Mutating a minibinder against a 4Fe-4S dicluster protein

The starting design is a 66-residue minibinder that lays two helices against its target, a 4Fe-4S dicluster domain-containing protein from Sellimonas intestinalis.

Target sequence: MMGRMKFNAEQCVGCYACHMACLDAHHSAKEIHARSFRGISKVMDEEKGLSYEICPGCTQCGACARACPQDAVFREEDYGVYLVDREKCIGCGVCTKACPNHLIFVDETGKAAKCDGCIARRKAGREPACLAVCCLDAITVGE

Starting binder sequence: QKRIIKAFRKALKKLERRIAIAKKEGLDTSDLLAKAEIIIEIEEARLGLTKKEIREYREEIEEELN

Predicted complex (target, then binder):
């Protein structure tokens, strides 16, 4: 089982490569309103007088699962990632508030949407899309 | 610096592809274009891109739309 993904903001240059890779891994280009599961966080670079955005991601911490009143968020046993059971989810938004990194949202179907650890890619023997694309080592695996 | 340039190029390439498909399908591209501008501005700040290099990136995005 792969260890937890980490985001090291100090290494991030704000290129959005992981943000776009995550979007591509989960949504076709025709889904113009689709949101990446990698978040957006503002950073002030005082030396350059510039604010820019970096893209933290889900660490699979389980806070959303513990908070869900419908038990709609569960831990998948083989890969240790937290998934949303869309049949049980009622779209109440409790998980969006519980997420420490503010990464969970209610999507256009009225259901909670979150990073799934790229479980489909992992089942195919591939790395999560964000991990694979980051050439700055801002996304790492560890426990 | 070449790894940083590569990272920004990867992101912009993916974005250009989505913009091109959205335009071909007659879909709204405004959010995608705004995101491209943010990425270019960050790259400019970090790498000191010349005005020519910035124009070239913007032209590549517009060319993908045609």
């Amino acid at each position: 089982m792969m260890g937890r993904m980490k985001f090291n903001a100090e290494q991030c240059v704000g290129c959005y490569a992981c943000h776009m890779a995550c979007l591509d891994a989960h949504h076709s280009a025709k889904e113009i309103h689709a949101r990446s599961f990698r978040g957006i966080s503002k950073v002030m670079d005082e030396e350059k007088g510039l604010s820019y955005e970096i893209c933290p991601g889900c660490t699979q911490c389980g806070a959303c699962a513990r908070a869900c009143p419908q038990d709609a968020v569960f831990r998948e046993e083989d890969y240790g990632v937290y998934l949303v059971d869309r049949e049980k989810c009622i779209g109440c938004g409790v998980c969006t508030k519980a997420c420490p990194n503010h990464l969970i949202f209610v999507d256009e179907t009225g259901k909670a949407a979150k990073c799934d650890g790229c479980i489909a890619r992992r089942k195919a023997g591939r790395e999560p899309a964000c991990l694979a694309v980051c050439c700055l080592d801002a996304i790492t695996v560890g426990e | 610096q070449k790894r940083i340039i590569k990272a920004f190029r990867k992101a912009l390439k993916k974005l250009e592809r989505r913009i091109a498909i959205a335009k071909k399908e007659g879909l709204d591209t405004s959010d995608l274009l705004a995101k491209a501008e943010i990425i270019i501005e960050i790259e400019e700040a970090r790498l000191g891109l010349t005005k020519k290099e910035i124009r070239e990136y913007r032209e590549e995005i517009e060319e993908e739309l045609n």

The binder's first helix runs from Ile4, beside target Val13, to Glu25, beside target Lys30, with Lys14 and Arg18 forming salt bridges to target Asp24 along the way. The second helix returns across target Tyr16 and brings binder Arg46 to target Val13 and Tyr52.

All structures and binding changes here are computed predictions, not measurements. Each step mutates the best design so far, called the reference.

What happens when binder Ala11 goes to Ser, Glu41 to Lys and Arg46 to Glu? Predicted binding is far weaker, and the start remains the reference. The variant has no reliable placement, so only the old contacts offer clues. Ala11 rests on target Tyr16 and Ala17, where a hydroxyl may fit poorly, and glutamate cannot donate Arg46's hydrogen bond to the target Val13 backbone. Glu41 has no steady partner on the target.

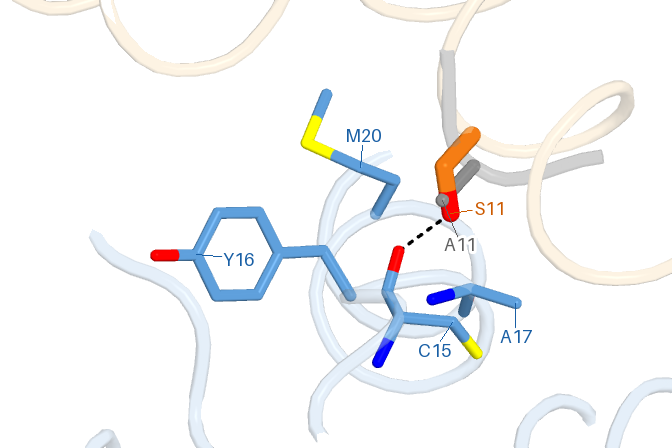
Binder Ala11 to Ser, with the old side chain gray, the new one orange, and target Cys15, Tyr16, Ala17 and Met20 blue. Throughout, dashed lines are the polar contacts of just the one model drawn; the description keeps to bonds found in a majority of the models.

How does the binder fare with Ala7 to Gln and Arg18 to Lys? The pair is expected to reduce affinity sharply and is dropped. No dependable bound structure emerges. In the reference, Arg18 hydrogen bonds to the backbone of target Leu23, His27 and Ser28, a network that lysine probably cannot span despite its matching charge. Glutamine may also crowd target Cys15, where the small Ala7 sits.

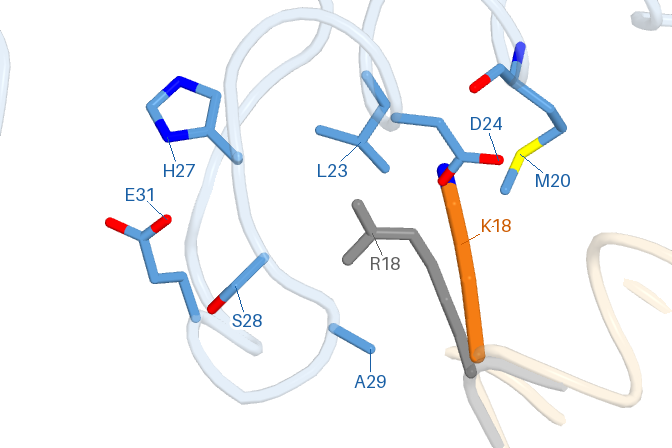
Binder Arg18 to Lys, laid onto the earlier pose, near target Leu23, Asp24, His27 and Ser28.

What about changing binder Ala7 to Gly and Lys14 to Arg? Predicted binding is stronger, and this becomes the reference. Arg14 keeps lysine's contacts with target Met20, Ala21 and Asp24, while Gly7 only grazes target Cys15, Ala17 and Cys135. Binder Arg3 and Lys10 gain packing against target Cys135, though Phe8 loses target Val13 and Ala11 loses target Ala17. Removing the methyl group may let the helix settle closer to Cys135, but neither mutation is tested alone.

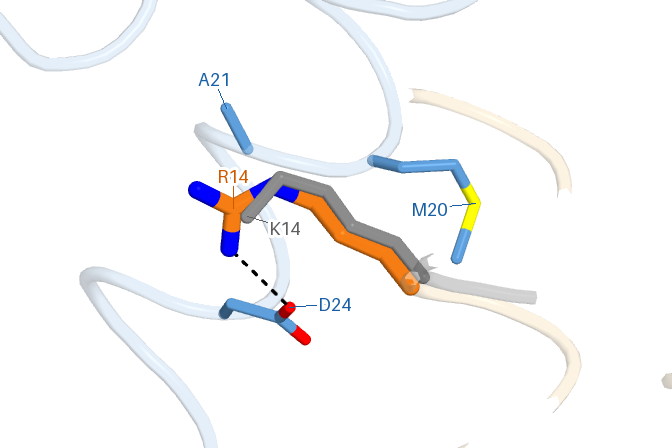
Binder Lys14 to Arg beside target Met20, Ala21 and Asp24.

What follows from binder Lys10 to Gln, Arg18 to Leu and Ile21 to Leu? Expected affinity falls steeply, so the reference stands. The variant cannot be placed with confidence. Leucine can supply neither Arg18's backbone hydrogen bonds nor its salt bridge to target Asp24, which is a plausible cause. Lys10's bond to the target Val133 backbone and Ile21's contact with target Ala29 may suffer too.

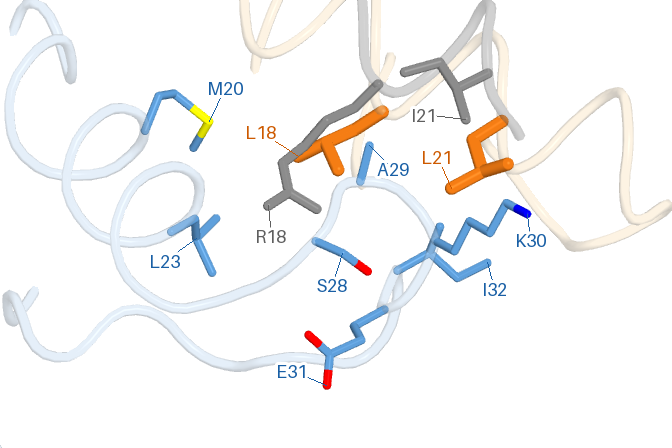
Binder Arg18 to Leu and Ile21 to Leu near target Leu23, Ser28 and Ala29.

How do binder Phe8 to Ser, Leu15 to Phe and Arg46 to Asn turn out? They make predicted binding much weaker and are discarded. With no trustworthy pose, the reasons are conjecture. Serine gives up the ring covering target Gly14 and Cys15, phenylalanine adds bulk against target Met20, and asparagine may be too short to reach the backbone of target Cys12 and Val13.

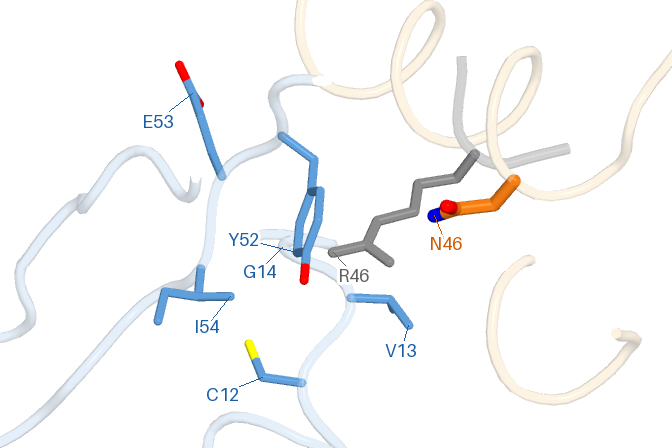
Binder Arg46 to Asn near target Cys12, Val13 and Tyr52.

What if binder Gly7 returns to Ala, alongside Leu33 to Lys and Glu43 to Ile? This is expected to reduce affinity and is not kept. Positions 33 and 43 make no lasting target contact before or after. Ala7 again leans on target Cys15, while binder Arg3 and Lys6 lose target Cys135 and Lys10 loses its bond to target Val133. This suggests that even a methyl group holds the helix away from that loop.

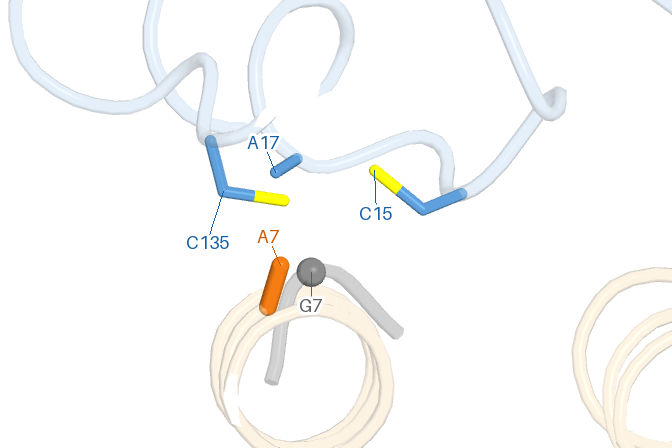
Binder Gly7 to Ala among target Cys15, Ala17 and Cys135.

Where do binder Gly7 to Asn, Ile21 to Leu and Leu27 to Met lead? Modelled binding is far weaker, leaving the reference unchanged. The bound arrangement is uncertain, but asparagine may overfill the space beside target Cys15. The other mutations reshape side chains that rest on target Ala29, Lys30 and Ile32, so they could share the blame.

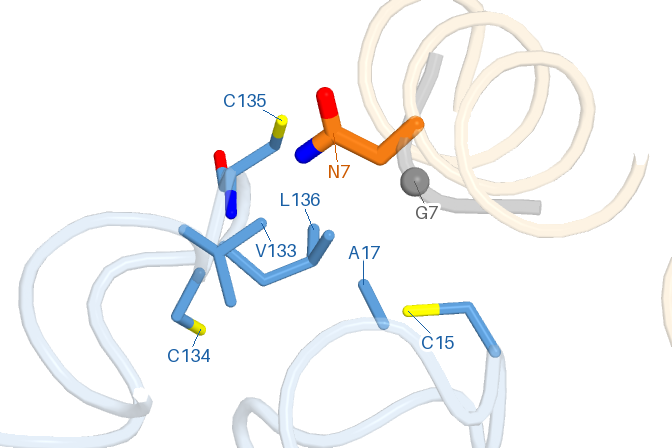
Binder Gly7 to Asn, laid onto the earlier pose, near target Cys15, Ala17 and Cys135.

What does binder Arg46 to Gln do on its own? It is expected to enhance affinity, and it joins the reference. Glutamine keeps the packing and backbone hydrogen bond at target Val13 while giving up target Cys12 and Tyr52. Elsewhere, binder Ile38 gains contact with target Tyr16, Ile42 with target Gly14, and Arg14 adds packing on target Asp24. A more compact hydrogen bond donor may let the second helix seat better.

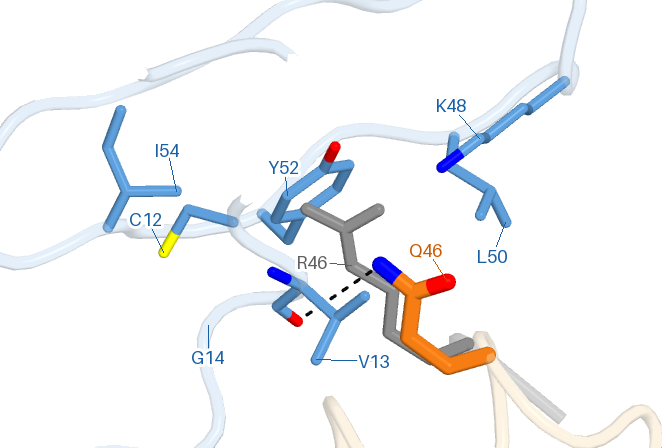
Binder Arg46 to Gln near target Cys12, Val13, Lys48 and Tyr52.

Does binder Leu15 to Val make a difference? Predicted binding is about the same, so the reference keeps leucine. Both side chains touch target Met20, and the smaller one apparently serves this hydrophobic contact equally well.

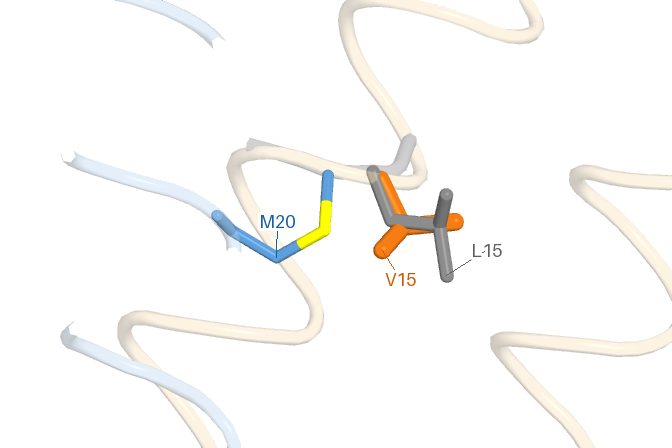
Binder Leu15 to Val beside target Met20.

What comes of binder Glu44 to Met? Expected affinity is essentially unchanged, and the mutation is left behind. Neither residue steadily touches the target, which probably explains why trading a charge for a hydrophobic side chain matters little here.

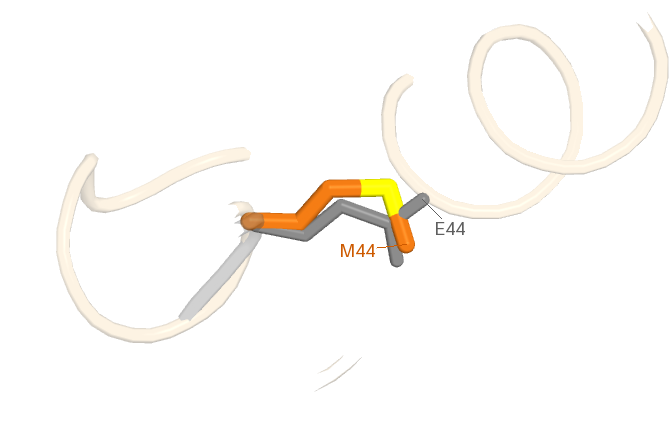
Binder Glu44 to Met, with no target residue close enough to draw.

How does the design respond to binder Lys6 to Met and Arg14 to Gln? Predicted binding weakens greatly, and the reference holds. Met6 still lies against target Cys135. Gln14 hydrogen bonds to the backbone of target Met20 and Ala21 but cannot form a salt bridge with target Asp24, and binder Ile38 loses target Tyr16. The new bonds seem a poor exchange for the charge pair, although Met6 may contribute.

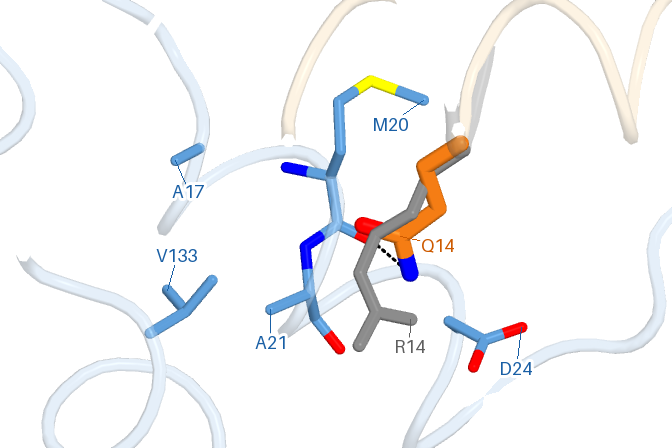
Binder Arg14 to Gln near target Met20, Ala21 and Asp24.

What is the effect of binder Glu25 to Gln, Ile38 to Gln and Ala45 to Ile? Together they are expected to reduce affinity, and none is retained. Gln25 still touches target Lys30, but the salt bridge is gone. Gln38 trades packing on target Tyr16 for a hydrogen bond to target Glu53, while position 45 stays against target Leu50. Binder Arg18 also loses its bond to target Leu23. These losses plausibly outweigh the new polar contact.

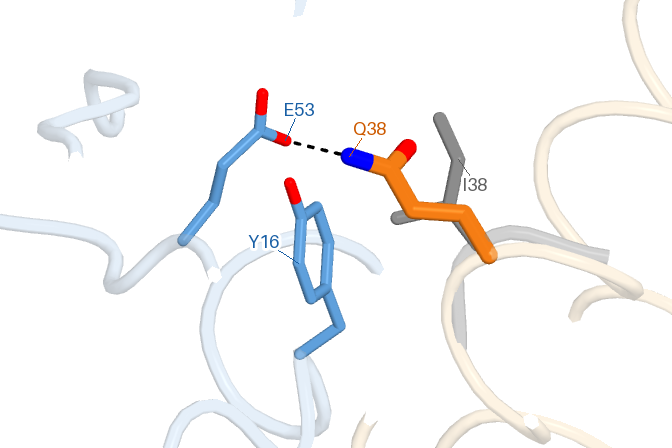
Binder Ile38 to Gln with target Tyr16 and Glu53.

What does adding a hydroxyl, through binder Phe8 to Tyr, bring? Predicted binding is weaker, so phenylalanine stays. Tyrosine keeps the ring on target Gly14 and Cys15 and adds a hydrogen bond to the target Val13 backbone, so the contacts do not explain the result. One possibility is that stripping water from the hydroxyl costs more than the bond repays.

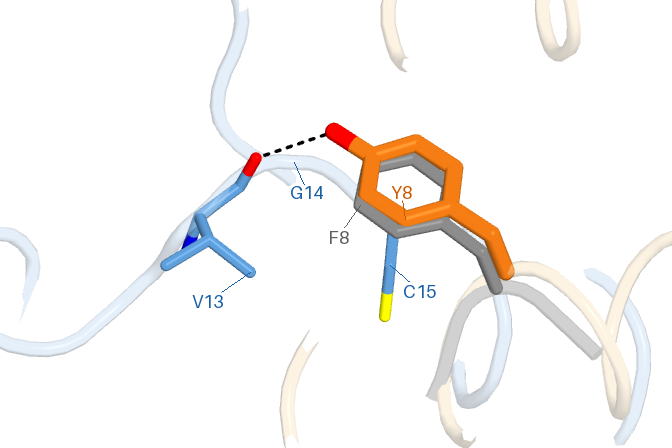
Binder Phe8 to Tyr beside target Val13, Gly14 and Cys15.

What happens with binder Ile21 to Glu, Ile42 to Val and Gln46 back to Arg? Expected affinity drops, and the variant is set aside. Ile42 nestles among target Gly14, Tyr16, Tyr52 and Glu53, a patch the shorter valine hardly reaches. Glu21 still meets target Ala29 and Arg46 regains target Tyr52, but binder Ile38 loses Tyr16 and Glu25 loses its salt bridge. Since this also undoes a favorable mutation, valine's own cost is unclear.

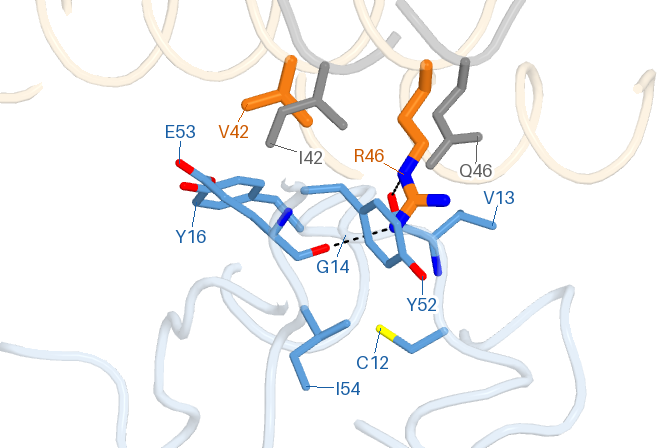
Binder Gln46 to Arg and Ile42 to Val near target Val13, Gly14, Tyr16 and Tyr52.

How do binder Arg14 to Leu and Lys35 to Met compare with the reference? Their predicted binding is weaker, and neither carries forward. Leu14 stays on target Met20 and Ala21 without the salt bridge to Asp24. Met35 lies against target Tyr16 and His19 without lysine's hydrogen bond to the histidine. Binder Lys10 and Arg18 also lose bonds to the target backbone. Hydrophobic contact alone appears not to replace these polar links.

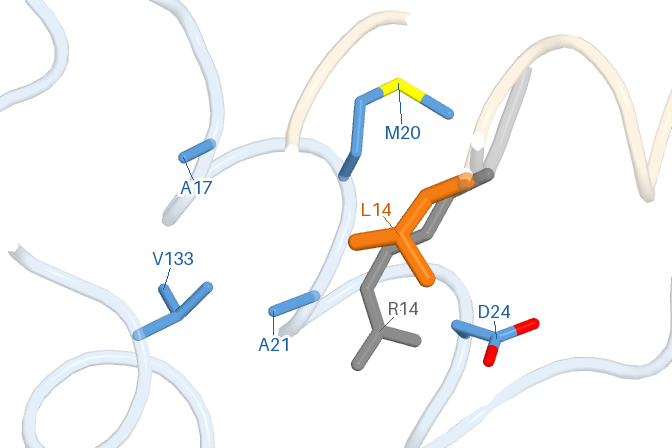
Binder Arg14 to Leu near target Met20, Ala21 and Asp24.

What results from binder Gln1 to Asn, Leu15 to Val and Glu43 to Phe? The combination is expected to enhance affinity and becomes the reference. Val15 remains on target Met20, which binder Lys35 now touches too. Positions 1 and 43 have no steady target contact in either form, and Val15 alone makes little difference, so the contacts leave this gain largely unexplained.

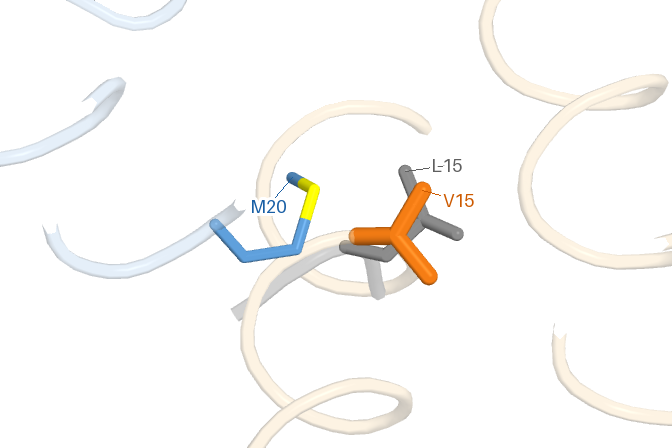
Binder Leu15 to Val next to target Met20.

What does binder Gly7 to Glu do? Predicted binding becomes far weaker, and glycine stays. Glutamate presses on target Val133 and Cys135, and the binder shifts. Its Arg3 loses a backbone hydrogen bond to target Cys135 and a salt bridge to target Asp137, while its Ile4 moves from target Val13 to Cys135. The original seating seems to leave no room for this long, charged side chain.

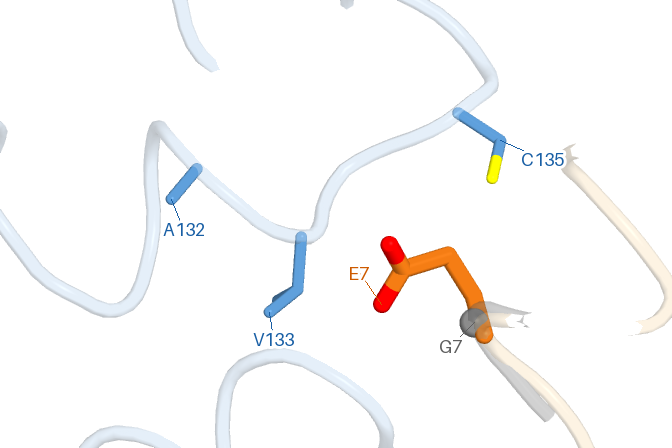
Binder Gly7 to Glu, with the old binder laid onto the new pose, near target Ala132, Val133 and Cys135.

The best design overall carries Gln1 to Asn, Ala7 to Gly, Lys14 to Arg, Leu15 to Val, Glu43 to Phe and Arg46 to Gln. Its interface is modelled with confidence, and its predicted binding is far stronger than that of the start.

Final binder sequence: NKRIIKGFRKALKRVERRIAIAKKEGLDTSDLLAKAEIIIEIFEAQLGLTKKEIREYREEIEEELN

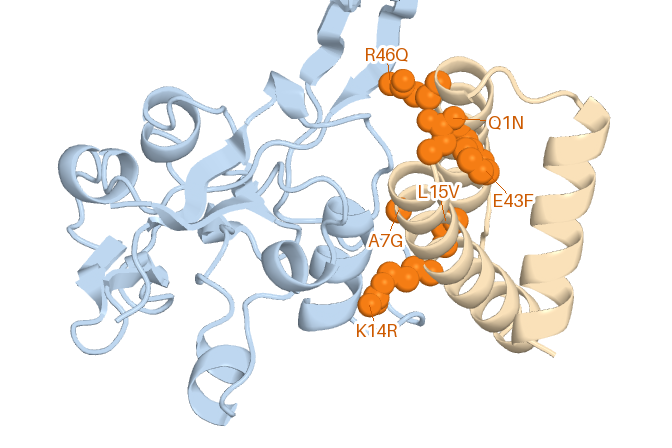
The whole final complex, with the target pale blue, the binder pale orange and side chains that differ from the start as orange spheres.

Against this target, the predictions favor a first helix with positive charges facing target Asp24: arginine at binder position 14, and another at 18, where it also bonds to the backbone of target Leu23, His27 and Ser28. They favor glycine at position 7, which probably helps binder Arg3, Lys6 and Lys10 reach the target loop around Cys135. Phenylalanine suits position 8, leucine or valine covers target Met20 from position 15, and binder Glu25 pairs with target Lys30.

On the second helix, they favor isoleucines at 38, 39 and 42 around target Tyr16, lysine at 35 to bond with target His19, and glutamine at 46 for the target Val13 backbone. The clearest things to avoid are glutamate at 7 and tyrosine at 8. Evidence from combined mutations also argues against other side chains at 7, removing the charge at 14, replacing Arg18, and thinning the hydrophobic cover over target Tyr16.